Engineer: Which surface does this minibinder cover on its target, the UPF0102 protein A2675_02580 from the Patescibacteria group?

The target sequence is: MALTKKQEIGALGEDIACKYLKNKGFVIVERNFWRKWGEIDIIAQKGGIIHFFEVKTLSRENLGSVTRENDGFLPEENIHPKKIERMLRAVQSYLALVEGDEVEWQCDAVAVWVDVSKKKAMVRMIEHIA

The starting binder is: MLSKKERLKKELKKILDKAKKEGIPIIIIVDYDGETDFFYDPDFDPDDLEPIDENIEEIKIFAYDANDNLLKEKIVYKKQ

In silico complex, binder last:
């Protein structure tokens, strides 16, 4: 089955996020951890901390309009509360699986702005989304 | 004295020219004080680089092949 354009951009964004995280010293533990009640796009670890990442991919014709002074999302770019709620449910499932007492963890986002025509992307980590 | 953009442009040209000569696909990552740009077009024109914020104090460039092997890592600008 062929992917839609939105699905193709999302898949590209997730691949970019993984490369970004590896470049930042993260070890990718798992991608697309799924349960009926929730999902996590990327699970990674760095410095003894488990990071649960939501990847938000946005298609932009001109990356110059994404100012580096704004560290957050525009209002229309925000991660929906339902998505965060589902993520947290999946996090609890994951933590139960690894049986880690006192495991240090946090939930973050990787924002990926993709200019498809110029084959460029800008990537930003946004810590503590939950 | 070369600006931050001119330093980055020069290094990008070197990397892209080498990749074309060797016939290998590459992915270029540019890190600006923790903010990151990806260039995944082997035909990217470095003249299309956007202005770099004057407050940026360090620019580092990485080049990877299609198998995620690190080909190059260099600090192209660092404030004294």
């Amino acid at each position: 089955m062929a992917l839609t354009k939105k699905q193709e951009i999302g898949a590209l964004g997730e691949d970019i996020a993984c490369k970004y995280l590896k470049n930042k010293g993260f070890v990718i533990v798992e991608r697309n951890f799924w349960r009926k009640w929730g999902e996590i796009d990327i699970i990674a670890q760095k410095g003894g901390i488990i990071h649960f990442f939501e990847v938000k991919t946005l298609s932009r014709e001109n990356l110059g309009s994404v100012t580096r002074e704004n560290d957050g999302f525009l209002p229309e770019e925000n991660i929906h509360p339902k998505k965060i709620e589902r993520m947290l449910r999946a996090v609890q499932s994951y933590l139960a699986l690894v049986e880690g007492d006192e495991v240090e963890w946090q939930c973050d986002a990787v924002a990926v702005w993709v200019d498809v025509s110029k084959k460029k992307a800008m990537v930003r980590m946004i810590e503590h989304i939950a | 004295m070369l600006s931050k953009k001119e330093r980055l442009k020069k290094e990008l040209k070197k990397i892209l020219d080498k990749a074309k000569k060797e016939g290998i696909p590459i992915i270029i990552i540019v890190d600006y004080d923790g903010e990151t740009d990806f260039f995944y077009d082997p035909d990217f024109d470095p003249d299309d680089l956007e202005p770099i914020d004057e407050n940026i104090e360090e620019i580092k460039i990485f080049a990877y092949d299609a198998n995620d092997n690190l080909l190059k890592e260099k600090i192209v600008y660092k404030k004294q």

Analyst: It covers a helix and a neighbouring strand edge. Binder T36, F38 and Y40 form backbone hydrogen bonds with target V123, A121 and K119, while the F38 ring rests against target I16, K19, Y20 and V123. All structures and outcomes here are computed, not measured.

Engineer: What happens with D to Y at position 31, T to F at 36 and F to L at 38?

Analyst: That candidate comes out far behind the start in the prediction. It has no reliable placement, so its contacts are unknown. The changes remove the acid paired with target K24 and alter two strand-pairing residues, and any could be responsible.

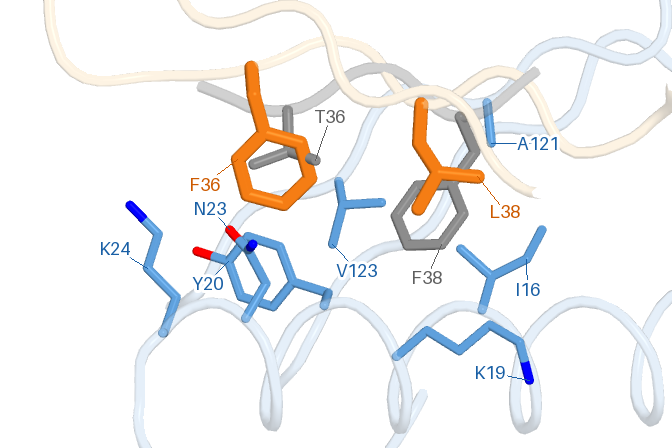
F to L at 38 and T to F at 36, with old side chains gray, new ones orange and target residues, including I16 and Y20, blue. These views use one predicted model apiece and draw its polar contacts as dashes; only those that persist from model to model count as bonds in the text.

Engineer: And D to V at position 37, I to A at 56 and A to K at 66?

Analyst: This comes out far ahead and becomes the current lead, carrying all three forward. Binder position 37 trades a salt bridge with target R68 for packing on Y20 and a backbone bond to V123. The strand pairing slips by one residue, so binder F39 takes over the helix contacts while F38 moves to target L63 and M122. Valine's preference for strands may help, but no change is isolated. Binder A56 only grazes target R68, and K66 makes no lasting contact.

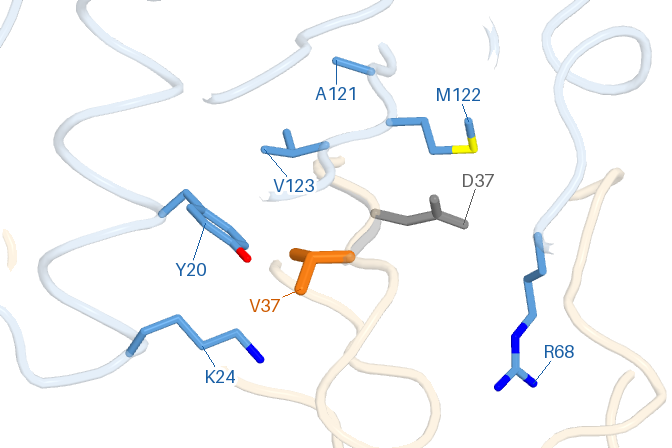
D to V at 37, with target Y20, R68 and V123.

Engineer: What about F to V at position 38 and D to L at 48?

Analyst: They come out far behind the current lead. Position 38 leaves target L63 and M122 for I16 and A121, restoring the original pairing. Binder L48 still touches target K118 but lacks the aspartate's backbone bond to K120.

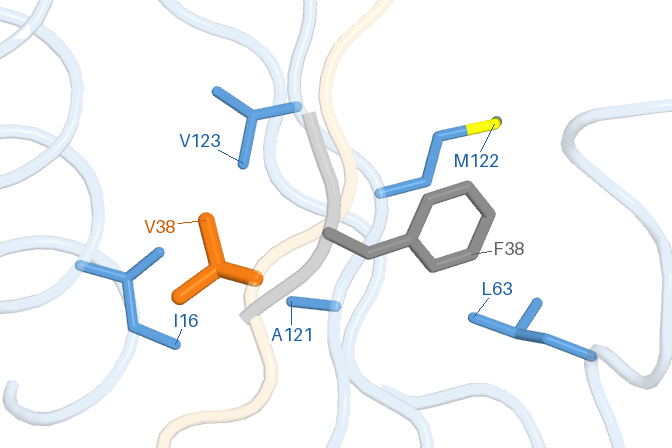
F to V at 38, with target I16, L63 and M122.

Engineer: How do E to Q at position 35 and L to Q at 49 fare?

Analyst: The prediction puts them behind. Neutral binder Q35 lies against target M122, giving up a salt bridge with R68, which may be the cost. Position 49 loses only a faint contact with target K120.

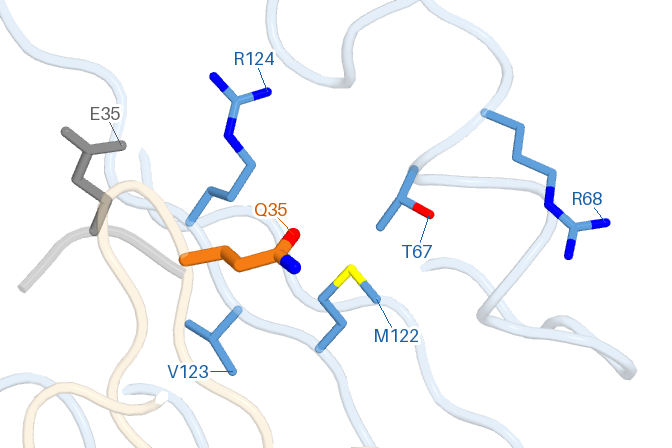
E to Q at 35, with target R68 and M122.

Engineer: Suppose we take I to V at position 27, F to V at 38 and D to L at 48?

Analyst: That candidate comes out behind. Binder V27 gains target K19 and V38 moves to target I16, but position 48 lets go of target K118 and K120.

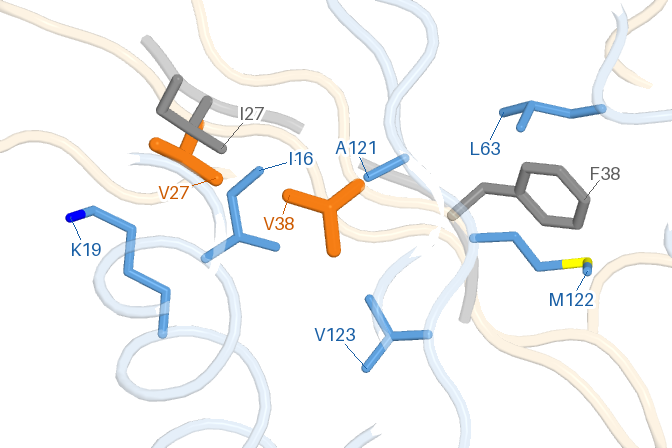
F to V at 38 and I to V at 27, with target I16 and K19.

Engineer: And I to V at position 27, Y to K at 32 and F to V at 38?

Analyst: It finishes about level, so the current lead stays. The valines again reach target K19 and I16, while position 32 has no stable contact before or after.

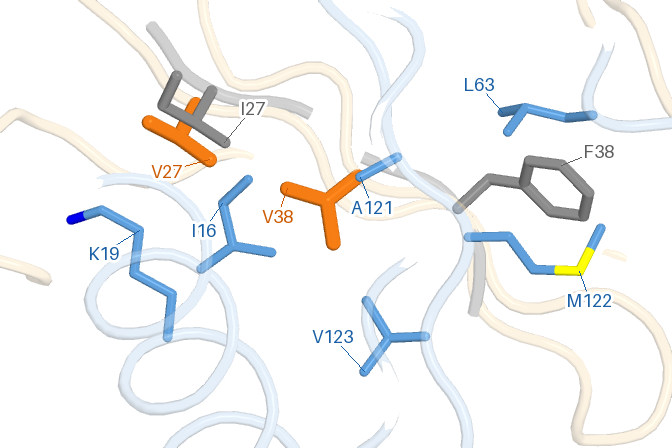
F to V at 38 and I to V at 27, with target K19 and A121.

Engineer: What comes of F to E at position 44 and I to V at 75?

Analyst: The pair falls far behind. Binder F44 lies against target K119 and K120, whereas glutamate keeps only K120, and binder F39 loses target K19 and Y20. The ring may suit the lysines' hydrocarbon stems, though position 75, away from the interface, could affect the fold.

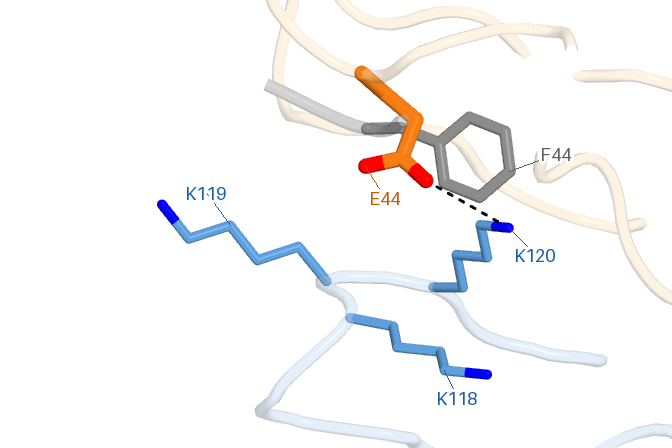
F to E at 44, with target K119 and K120.

Engineer: How about F to V at position 38, D to L at 48 and E to D at 54?

Analyst: Far behind in the prediction. Binder V38 shifts to target I16, and L48 loses target K118 and K120. Neither acid at position 54 holds a contact.

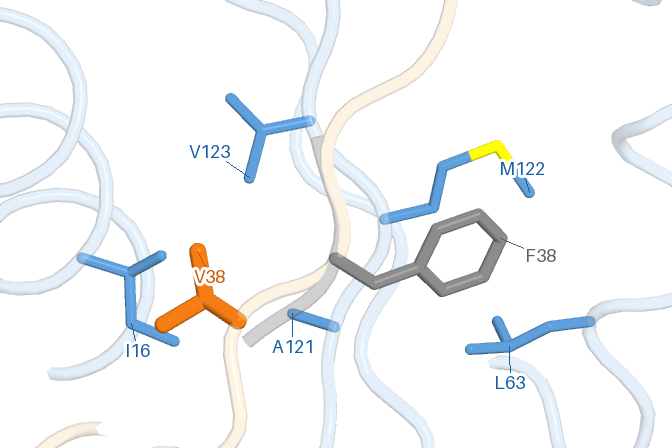
F to V at 38, with target I16 and A121.

Engineer: And D to P at position 33, F to V at 38 and D to L at 48?

Analyst: This one comes out behind. Proline removes a salt bridge with target R68, while binder V38 and L48 behave as in the previous candidate. Leucine may be a poor substitute for an acid beside two target lysines.

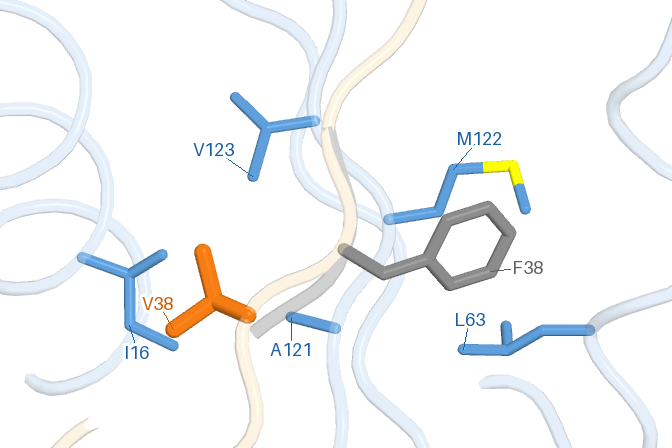
F to V at 38, with target I16, L63 and V123.

Engineer: What do E to L at position 35 and F to V at 39 do?

Analyst: They put the candidate far behind. Binder L35 touches target M122 and R124 but cannot form the salt bridge with R68. Binder V39 merely brushes target K119, where phenylalanine covers I16, K19, Y20 and V123. Either loss could matter.

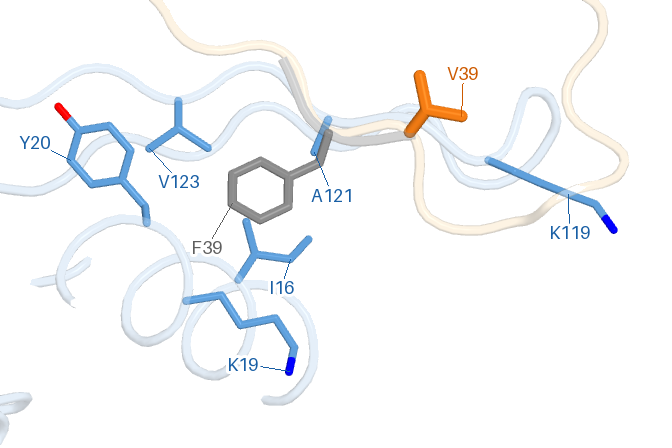
F to V at 39, with target I16, Y20 and K119.

Engineer: What about F to Y at position 39, D to I at 53 and F to Y at 62?

Analyst: The prediction places that behind. Binder Y39 leaves the helix for target K120, and I53 loses a salt bridge with target R68. Binder Y62 hydrogen-bonds to target N23 in place of packing there.

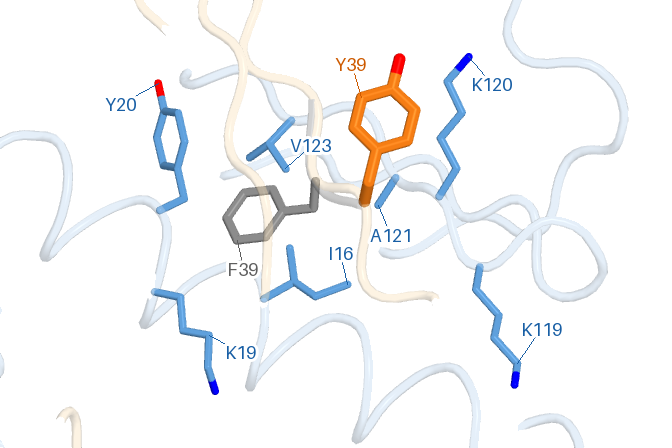
F to Y at 39, with target Y20 and K120.

Engineer: And F to Y at position 39 with D to W at 53?

Analyst: Also behind. Binder Y39 again moves to target K120, and W53 loses target R68. Both candidates add a hydroxyl at 39 and remove the acid at 53, so those effects cannot be separated.

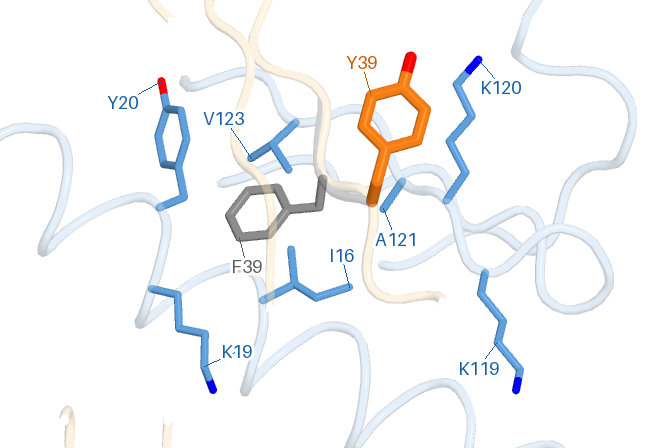
F to Y at 39, with target I16, K19 and K120.

Engineer: Where do T to F at position 36, F to N at 44 and A to N at 56 land?

Analyst: Far behind the current lead. Position 36 moves from target M122 to Y20, N23 and K24, while binder I29 and D31 lose their contacts with those last two, perhaps crowded out by the ring. Binder N44 swaps packing for hydrogen bonds to the backbone of target K118 and K119, and binder N56 holds no contact.

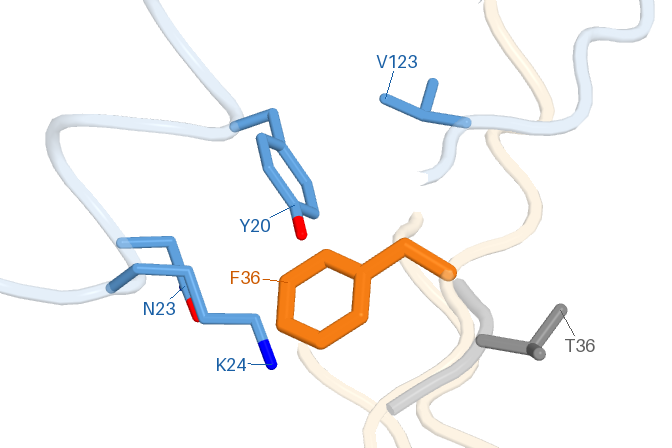
T to F at 36, with the old binder laid onto the new pose, beside target Y20, N23 and K24.

Engineer: How about L to W at position 49 and A to D at 56?

Analyst: That comes out far behind, with no dependable placement. The old residues only graze target K120 and R68, so their contacts do not explain the drop.

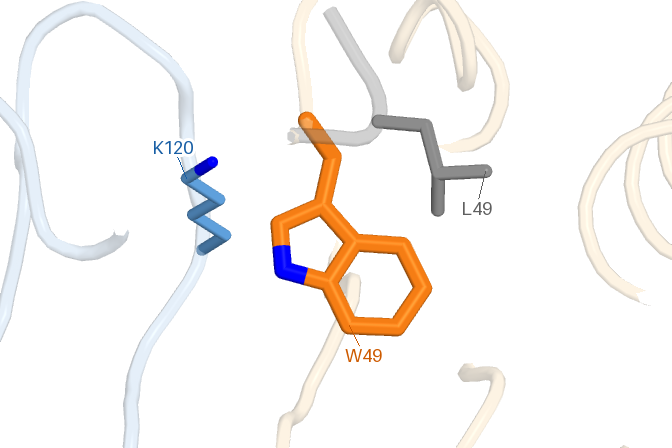
L to W at 49, with target K120.

Engineer: And I to L at position 29, F to K at 39 and D to N at 68?

Analyst: Far behind again, and the placement is uncertain. In the current lead, binder I29 touches target N23, binder F39 covers a largely hydrophobic patch, and binder D68 pairs with target K19 and K22. Charging that patch or neutralizing the acid could each hurt.

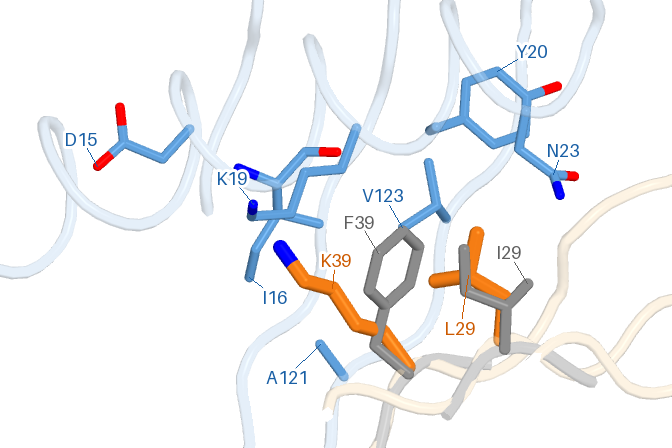
F to K at 39 and I to L at 29, laid onto the earlier pose, with target I16, Y20 and N23.

Engineer: What happens with just I to V at position 27 and F to V at 38?

Analyst: This candidate comes out ahead and becomes the current lead. Binder V27 gains target K19, while V38 leaves target L63 and M122 to pack on I16 and bond with the backbone of A121. The original pairing returns, with binder T36 on target Y20 and V123. Since this same pair falls behind with leucine at 48 and only draws level with lysine at 32, each of those changes carries a predicted cost here.

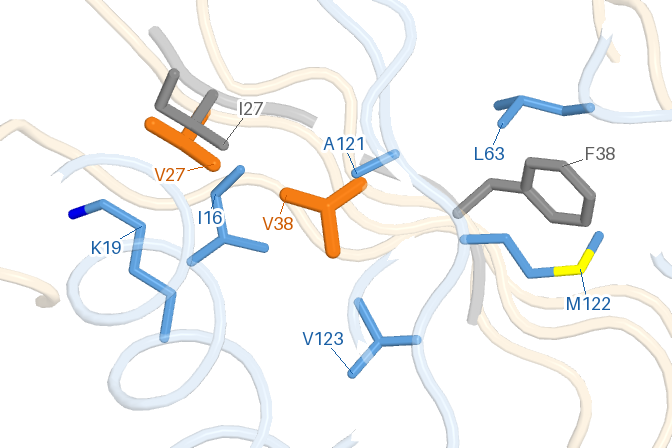
F to V at 38 and I to V at 27, with target I16, K19 and A121.

Engineer: And G to D at position 34, V to D at 38 and Y to S at 64?

Analyst: They come out far behind the new lead. Binder D38 abandons target I16 for salt bridges with R68 and K120, and binder T36 loses its backbone bond, suggesting that the charge disrupts the pairing. Binder S64 loses tyrosine's packing and hydrogen bond with target N23, while position 34 trades a faint contact with target K24 for one with R68.

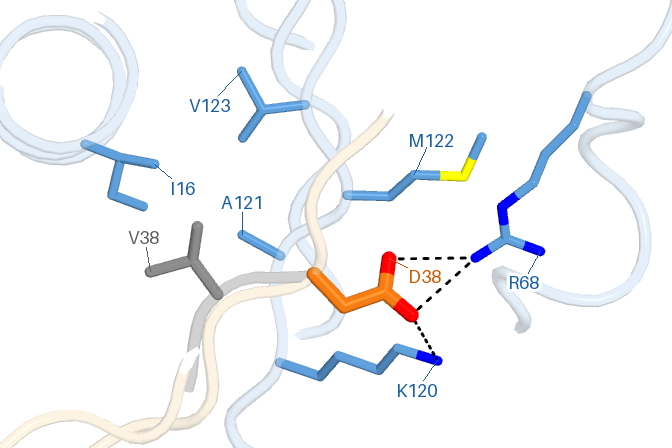
V to D at 38, with target I16, R68 and K120.

Engineer: Which design is best overall?

Analyst: The one with V27, V37, V38, A56 and K66, far ahead of the start in the prediction and with a confidently modelled interface: MLSKKERLKKELKKILDKAKKEGIPIVIIVDYDGETVVFYDPDFDPDDLEPIDENAEEIKIFAYDKNDNLLKEKIVYKKQ

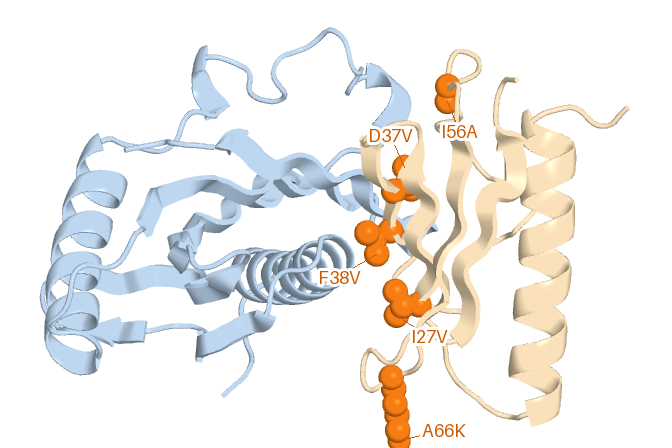
The final complex, with the target pale blue, the binder pale orange and side chains that differ from the start as orange spheres.

Engineer: So what does this target want from a binder?

Analyst: The predictions favor a strand paired with target V123, A121 and K119. On the binder, that means compact, branched T36 and V38 against target Y20 and I16, and aromatic Y40 against target L12, I16 and V114. Binder V27, I29, F62 and Y64 add packing at target K19 and N23.

Around that core, they favor acids facing basic residues: binder D31 with target K24, E35 with target R124, D48 with target K118 and K120, and D68 with target K19 and K22.

They disfavor leucine at binder position 48 and, for unclear reasons, lysine at 32. With less certainty, because the changes come in groups, they also argue against a bulky ring at 36, charge at 38 or 39, replacing F39 or F44, and removing the acids at 35 and 53.